The target is shikimate kinase from Bordetella pertussis.

Target sequence: MNASANLCAASANDPQPGDQEAAHPVACAGDEPAAFLPHDLPIFLVGMMGAGKTTIGRGLARALRREFIDLDHELEARCGVRVPVIFEIEGEAGFRRREAAALQECTQRRQIILATGGGAVLAAENRQALRERGIVIYLRASVEELFRRTSRDRNRPLLATADPRATLRELMVAREPLYNEVADLVIDTGSMPIATLVKSLLPKLQAYEKK

Starting binder: MTDEEIDAELKAWFYGLARELTAIQRRLGMSDADIDRFILGEIKKFKKELKKMKAAGDTDVERFKRNFRRRFARSYERFLPEWRRRWRRRGGRR

Backbone model:
Amino acid sequence: MNASANLCAASANDPQPGDQEAAHPVACAGDEPAAFLPHDLPIFLVGMMGAGKTTIGRGLARALRREFIDLDHELEARCGVRVPVIFEIEGEAGFRRREAAALQECTQRRQIILATGGGAVLAAENRQALRERGIVIYLRASVEELFRRTSRDRNRPLLATADPRATLRELMVAREPLYNEVADLVIDTGSMPIATLVKSLLPKLQAYEKK
Amino acid sequence: MTDEEIDAELKAWFYGLARELTAIQRRLGMSDADIDRFILGEIKKFKKELKKMKAAGDTDVERFKRNFRRRFARSYERFLPEWRRRWRRRGGRR
Repeated sequence: MNASANLCAASANDPQPGDQEAAHPVACAGDEPAAFLPHDLPIFLVGMMGAGKTTIGRGLARALRREFIDLDHELEARCGVRVPVIFEIEGEAGFRRREAAALQECTQRRQIILATGGGAVLAAENRQALRERGIVIYLRASVEELFRRTSRDRNRPLLATADPRATLRELMVAREPLYNEVADLVIDTGSMPIATLVKSLLPKLQAYEKK
Repeated sequence: MTDEEIDAELKAWFYGLARELTAIQRRLGMSDADIDRFILGEIKKFKKELKKMKAAGDTDVERFKRNFRRRFARSYERFLPEWRRRWRRRGGRR
């Protein structure tokens, strides 16, 4: 879906016309033409559940004409069941093993946008792959914002507790140092429209030099 | 068979059952929430029955599979009409 939309060469849209230029390369639908990066490094999104990894990831993929991959959906495709089922059958340890295997495969791909699960950074081998293989964007939001965004989703096993806000706070304390460890870029997600955040990322991605 | 071997075989078998049904549910357009509601409930039953089997020293994994699949199918037959009524009230396509 997203990759195809991003490869919309081409096309056209609105009343531009410029119609005499209809044979020209036209901006894709939407308000911005596809951006071209000087590199094919994959882009990895890390951050807590509710931080907007999927929504922002799809926006980036569209803007860059790259394939978007959600690691949790990749796990579901491989296993044929939903993530909560994996947790219930195999426990967190089993889920993390499957997550690590899928992450190792996905991070070797070029020209993708990969949204990782909020706990993917817990494994050192995952952090190493993320740091070494692409550009890591930490999508940061406050605990209150995360709580508000996730309070409507009853199928988050780690938040099925007596006090979901406190659980988010505890998860953030444990995980934020790891997000910061791997991040090449940090973006606060609470105050801007998605299109604005995507636009703000493009120059930073264009100027990025991997060392 | 040891308890660990029974556990591993029946969990792998249940994965197959859950995978089969998840594919059907997705083809019907069922939401992630509805898919989870049914299958997570069945996991609770599966774990309970597996615990009973091990506590009784029962090693007949094939009888367990047959009995559980039959009950699983009946549970789904009751679930599906209920989901269809809710789907229609939410303005769903089918």

Every structure here is predicted and every effect comes from comparing computed interfaces, so nothing is measured.

## Design 1: K11D+D36N

We begin with K11D+D36N. On binder helix 1, K11 rests against target I89; on helix 2, D36 forms a salt bridge with target R82 and touches target N155. Together the changes are predicted to destabilize the complex severely. No reliable binding arrangement emerges, so we can only infer why: N36 gives up a charge pair, and D11 brings an acid toward target E88 and E90. The starting binder remains the parent.

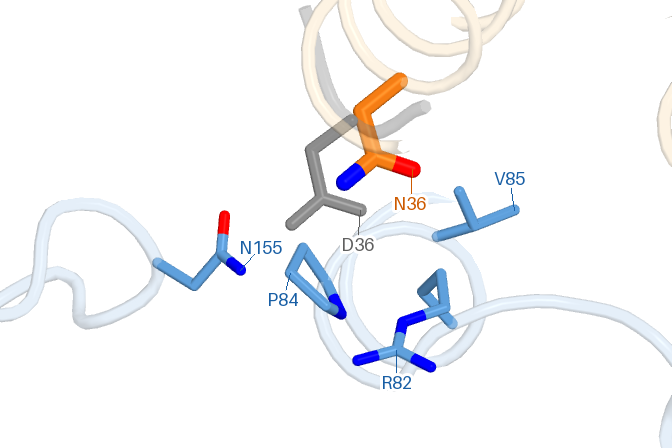
D36N beside target R82, P84, V85 and N155, with the old side chain gray, the new one orange and the target residues blue. In every panel, a dashed line is a polar contact in that particular model; only those that persist from model to model count as bonds in the text.

## Design 2: R19F+R26W

R19F+R26W makes two helix 1 arginines aromatic. R19 hydrogen-bonds to the backbone of target C79 and lies against G80, while binder R26 pairs with target E76, close to the like charge of R82. The prediction is strongly deleterious, and again the binder cannot be placed with confidence. Lost polar contacts or added bulk could be responsible, at either position.

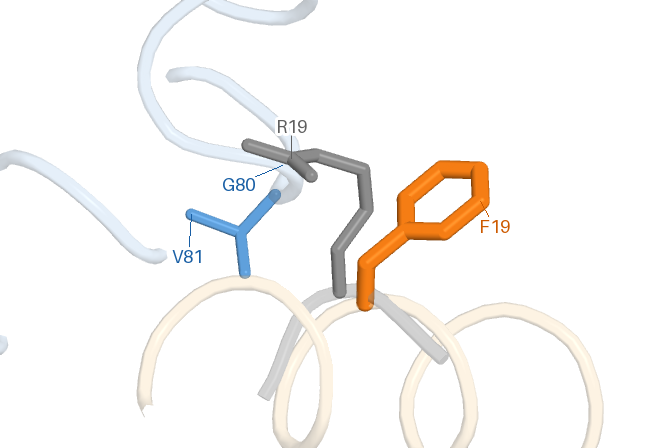
R19F near target G80 and V81, with the old binder overlaid on the new pose.

## Design 3: I43Y+K47T

Now to helix 2, with I43Y+K47T. I43 sits against target V85, E88 and I89, and K47 holds target E88 by a salt bridge and a hydrogen bond to its backbone. This design is predicted to bind more weakly. The binder shifts, Y43 keeps only target I89, and T47 has no lasting partner. Threonine probably lacks the reach and charge for E88, and the ring may fit poorly.

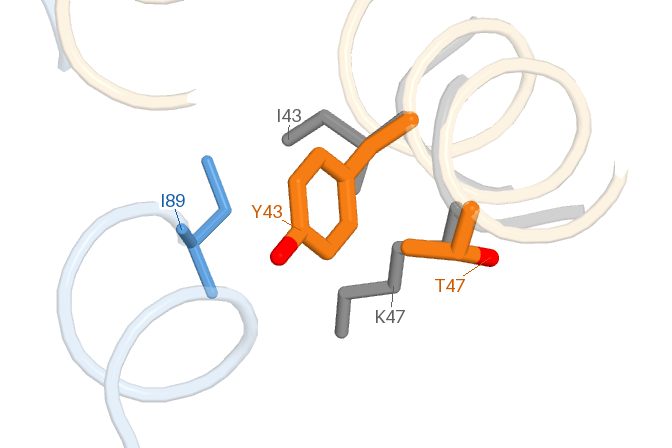
I43Y+K47T with target I89, the old binder overlaid on the new pose.

## Design 4: K11R+D32N

K11R+D32N alters the binder lysine that touches target I89 and a helix 2 aspartate that forms a salt bridge with target R82. The pair is predicted to be beneficial, and this becomes the parent. In a shifted pose, R11 only grazes target E88 and I89, while N32 stays against target R82 without the salt bridge. These contacts don't explain the gain.

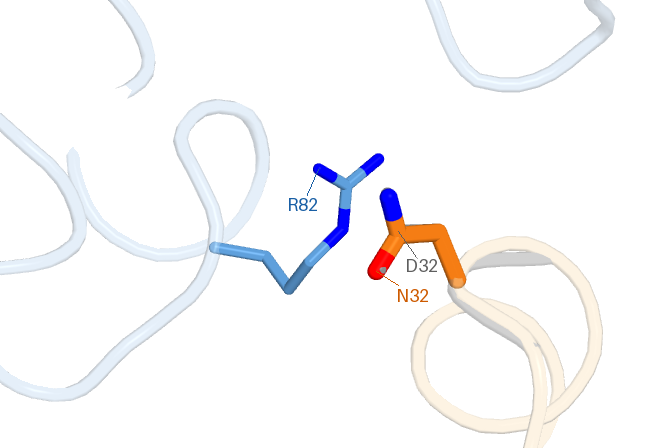
D32N beside target R82, with the old binder superimposed on the new pose.

## Design 5: F14M+R84N

In F14M+R84N, the helix 1 phenylalanine starts out against target I89, whereas the helix 3 arginine has no regular target partner. The predicted effect is neutral, so the parent stays. The binder moves, and neither new side chain holds a target contact. Apparently the ring at binder position 14 is dispensable.

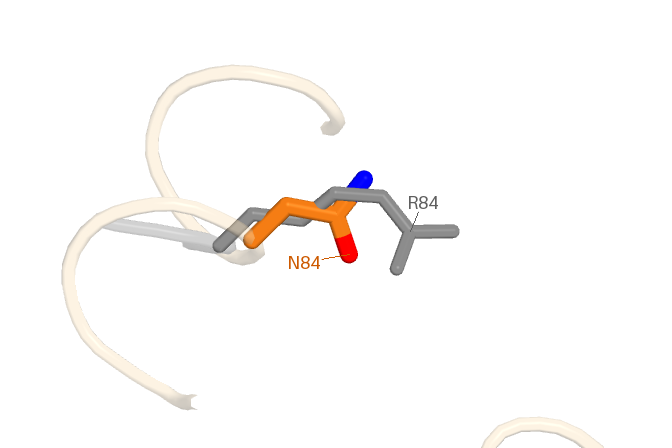
R84N, with the old binder overlaid on the new pose and no target residue near enough to draw.

## Design 6: Y15L+I39L

Consider Y15L+I39L. Y15, on helix 1, touches target V81, I89 and E90 and hydrogen-bonds to E90; I39, on helix 2, meets target V85. The changes are predicted to be tolerated, but are not kept. Although the pose shifts, both leucines retain those packing partners. The hydrogen bond is gone, which suggests that nonpolar contact matters more here than the hydroxyl.

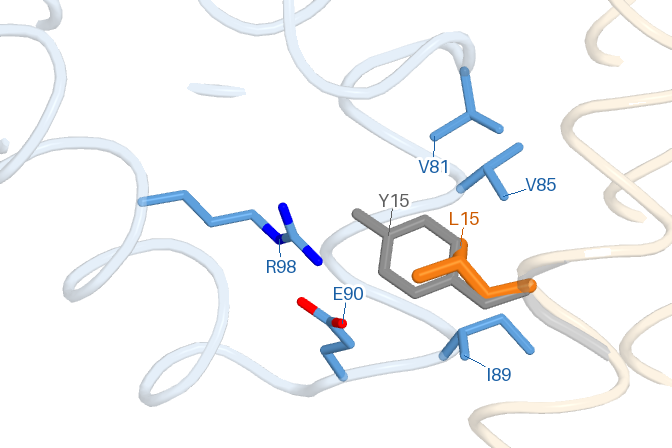
Y15L among target V81, V85, I89, E90 and R98, with the old binder overlaid on the new pose.

## Design 7: L28Q+R93Y

L28Q+R93Y involves two binder residues without persistent target contacts, one in helix 1 and one in a loop. Binding is predicted to be slightly weaker. Neither replacement engages the target, but the pose shifts and binder R26 loses its salt bridge to target E76. Any effect is probably indirect.

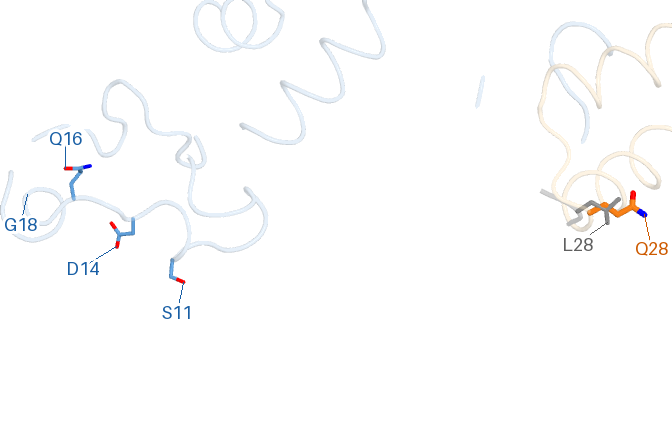
L28Q with target S11, D14, Q16 and G18.

## Design 8: F14L+Y15L

F14L+Y15L replaces neighboring rings on helix 1. Both touch target I89, and Y15 also reaches target V81 and E90. This combination is predicted to stabilize the complex, and we carry it forward.

Both leucines meet target I89, and L15 keeps target V81. As the binder resettles, its L40 gains target E88 and its R26 loses the bridge to target E76. Smaller aliphatic side chains may suit this hydrophobic patch. Y15L was neutral alongside I39L, so F14L may matter, but neither is tested alone.

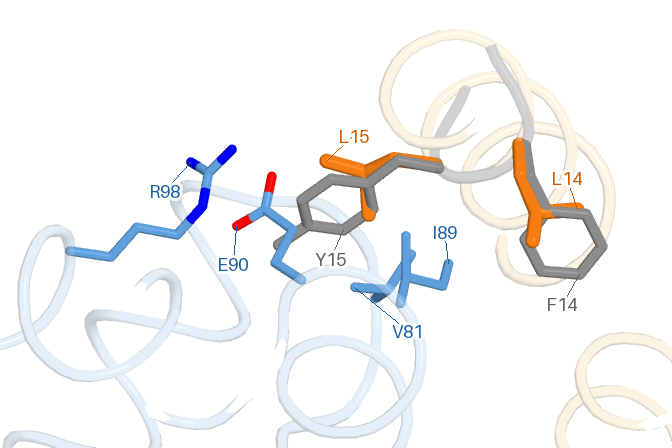
F14L+Y15L near target V81, I89, E90 and R98, with the old binder superimposed on the new pose.

## Design 9: N32W+I39M+I43V

All of N32W+I39M+I43V falls on helix 2, where N32 touches target R82, I39 touches target V85, and I43 spans target V85, E88 and I89. Predicted binding is essentially unchanged, as is the parent. W32 adds target M1 and A3, M39 keeps its partner, and V43 loses target V85. Small gains and losses may cancel.

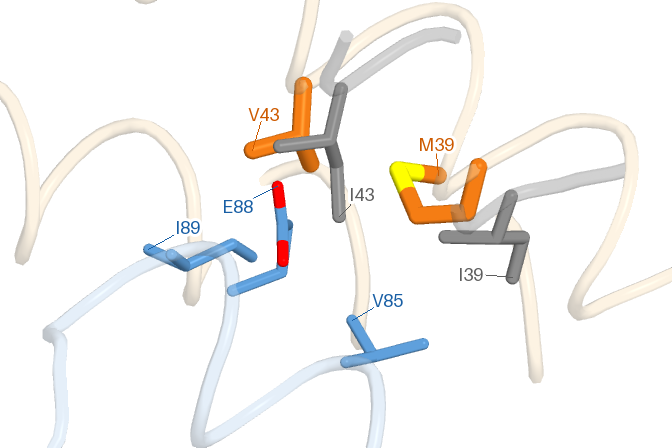
I39M+I43V with target V85, E88 and I89.

## Design 10: A18V+R19I+I43Y

Next comes A18V+R19I+I43Y. On helix 1, A18 brushes target V81, V85 and I89, and R19 bonds to the backbone of target C79; I43 lies on the target helix bearing V85, E88 and I89. The trio is predicted to be highly damaging.

V18 makes only faint contacts, I19 touches target C79 without the hydrogen bond, and Y43 meets target E88 and I89, bonding to the E88 backbone. The binder shifts, and its D36 loses the salt bridge to target R82. Both designs with Y43 fare poorly, hinting that the ring displaces the helix, though neither isolates it.

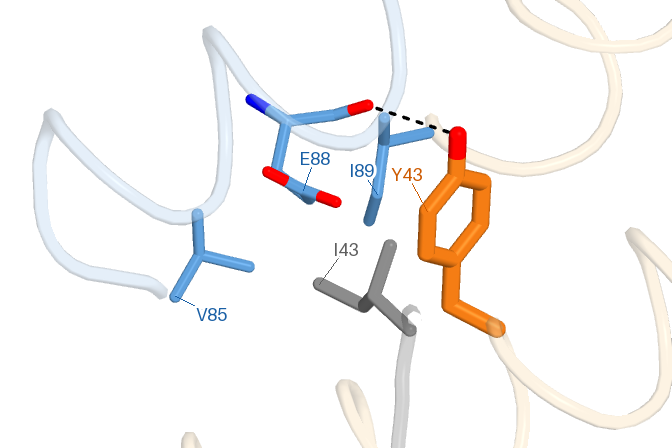
I43Y beside target V85, E88 and I89.

## Design 11: I39L+I43V

I39L+I43V reshapes the two binder isoleucines that share target V85. The result is predicted to be neutral, and we keep the parent. L39 still meets target V85, and V43 retains target E88 and I89. This surface seems to accept modest variation among branched aliphatic side chains.

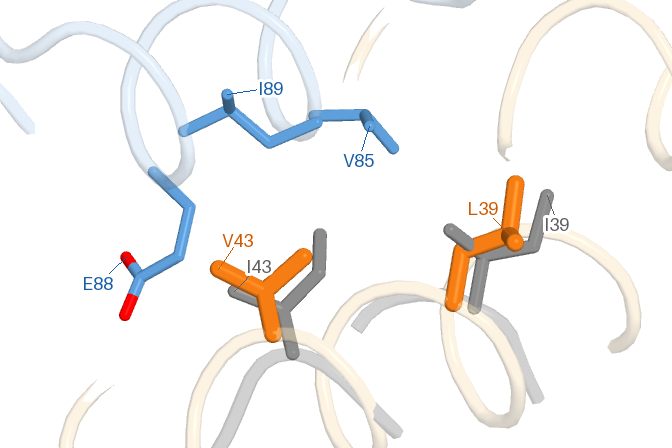
I39L+I43V with target V85, E88 and I89.

## Design 12: R19A+I39L

R19A+I39L trims the arginine that contacts target C79 and G80, and swaps the isoleucine on target V85. The pair is predicted to destabilize the complex. A19 keeps target G80 but lacks a side chain that can hydrogen-bond to C79. L39 only skims target V85, and binder L40 loses target P84 and V85. Loosening both helices at once may be the cost.

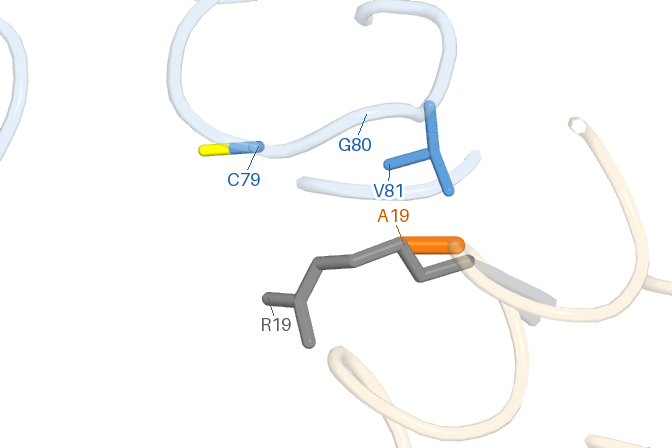
R19A beside target C79, G80 and V81.

## Design 13: R19A+I43V+D60N

R19A+I43V+D60N trims that same arginine, shortens the isoleucine on target V85, E88 and I89, and alters a binder loop residue with no stable target contact. The set is predicted to be tolerated, without displacing the parent. A19 touches target G80, and V43 touches target E88 and I89. Binder R11 gains target E90 and L15 gains target C79 and I86, but similar gains accompanied design 12, so the contacts don't clearly explain the difference.

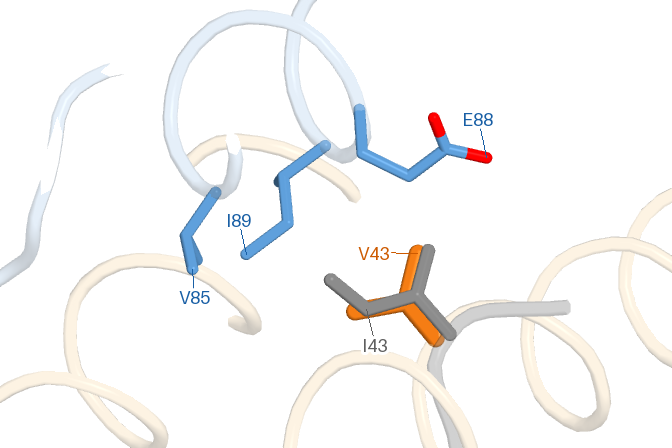
I43V near target V85, E88 and I89.

## Design 14: N32Q+I39M

With N32Q+I39M, we lengthen the helix 2 side chains that rest on target R82 and V85. This design is predicted to bind far more weakly. Q32 still touches target R82, but M39 hardly reaches target V85. Binder D36 loses its salt bridge to target R82, and binder R19 its bond to target C79. Those losses may explain the drop; size alone does not, since design 9 accommodated W32 with M39.

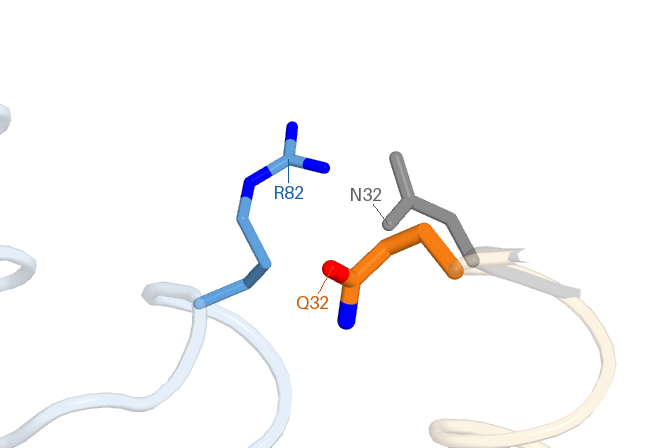
N32Q beside target R82, with the old binder overlaid on the new pose.

## Design 15: N32D+I35Q

N32D+I35Q also concerns target R82, which N32 contacts and its helix 2 neighbor I35 just brushes. The prediction is neutral, and the parent stands. D32 restores the salt bridge, Q35 remains marginal, and binder R11 and I39 lose packing on target I89 and V85, respectively. A second acid facing R82 seems to offer little net benefit.

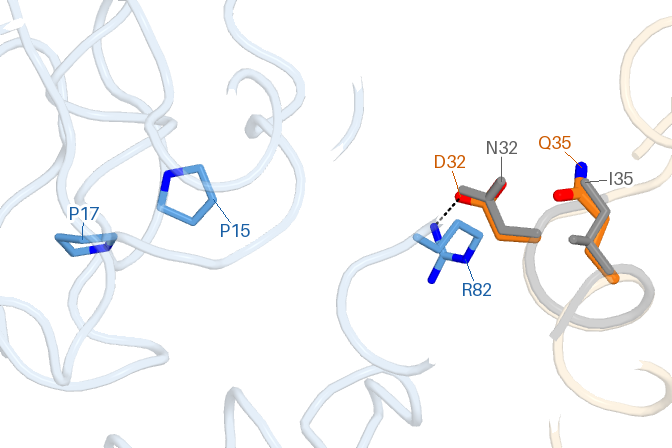
N32D+I35Q with target P15, P17 and R82.

## Design 16: R26H+I35Q

In R26H+I35Q, both original residues make only glancing contact: R26 with target E76, G80 and R82, and I35 with target R82. The complex is predicted to be about as stable as before, so neither change is kept. H26 and Q35 have no consistent target partners, suggesting that these positions are peripheral in this parent.

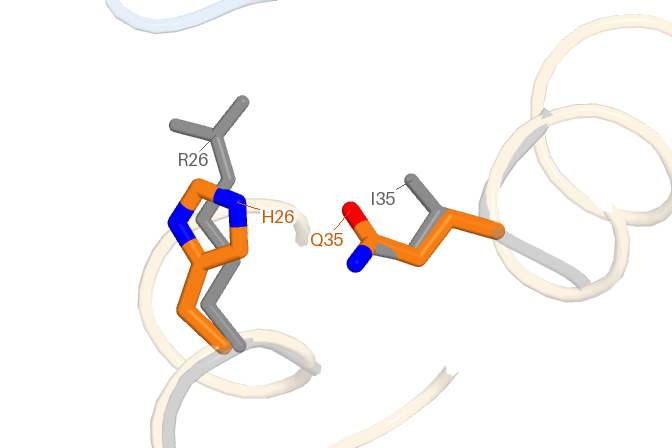
R26H+I35Q, with the old binder overlaid on the new pose and no target residue close enough to show.

## Design 17: R19A+L21Y+I39L

Now take R19A+L21Y+I39L. R19 contacts target C79 and G80, I39 contacts target V85, and L21, on helix 1, has no sustained target contact. The combination is predicted to be advantageous and becomes the parent. A19 sits against target G80, L39 against target V85, and Y21 gains no partner.

Compare design 12, which differs only in lacking L21Y and was predicted to be deleterious. In this background, then, tyrosine makes the difference. Direct contacts don't explain it; perhaps it alters how the binder's helices settle together.

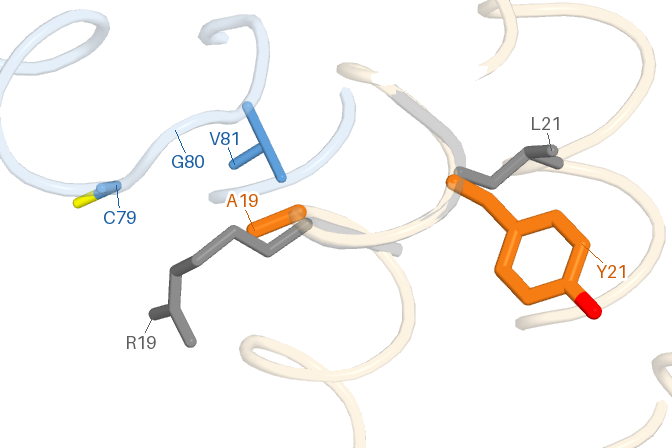
R19A+L21Y with target C79, G80 and V81.

## Design 18: A19R+I43V+W87R

A19R+I43V+W87R changes the alanine on target G80, the isoleucine on target E88 and I89, and a helix 3 tryptophan with no regular target contact. The changes are predicted to be neutral and are left behind. R19 regains its hydrogen bond to the backbone of target C79, and V43 keeps both partners. That bond appears to be optional here.

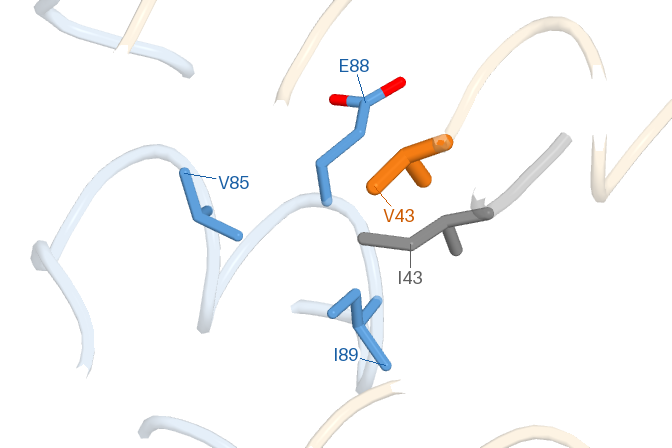
I43V alongside target V85, E88 and I89.

## What the predictions favor

The best design overall is design 17, which carries K11R+F14L+Y15L+R19A+L21Y+D32N+I39L. Its interface is modelled with confidence, and it is predicted to bind far more tightly than the starting binder.

Final sequence: MTDEEIDAELRAWLLGLAAEYTAIQRRLGMSNADIDRFLLGEIKKFKKELKKMKAAGDTDVERFKRNFRRRFARSYERFLPEWRRRWRRRGGRR

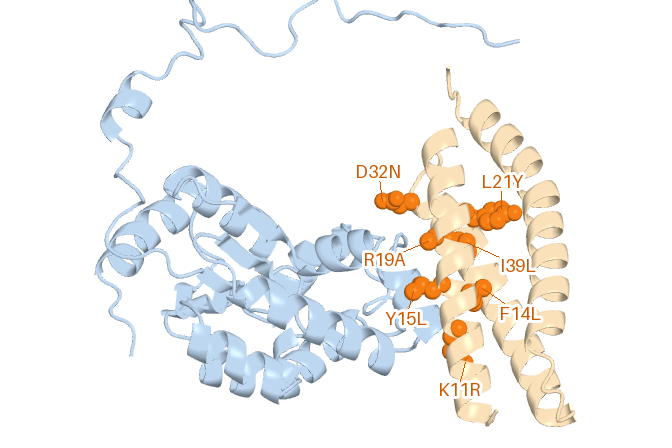
The whole final complex, with the target pale blue, the binder pale orange and side chains that differ from the start as orange spheres.

The predictions favor two helices presenting aliphatic side chains to target V81, V85 and I89. On the binder, that means leucines at 14, 15, 39 and 40, and isoleucine or valine at 43. Beside them, binder R11 lies against target I89 and hydrogen-bonds to its backbone. Alanine suffices at binder 19, opposite target G80, and with L39 it does better when tyrosine occupies binder 21.

Two salt bridges flank this patch: binder D36 with target R82, and binder K47 with target E88. Designs that lose either are predicted to bind more weakly, although each carries several changes. Binder 32 also faces target R82, but asparagine serves there without a charge.

The predictions disfavor the combinations that put an acid at binder 11 while removing one at 36, aromatic rings at 19 and 26, tyrosine at 43, or glutamine at 32 with methionine at 39. What they favor is compact hydrophobic packing with both flanking charge pairs intact.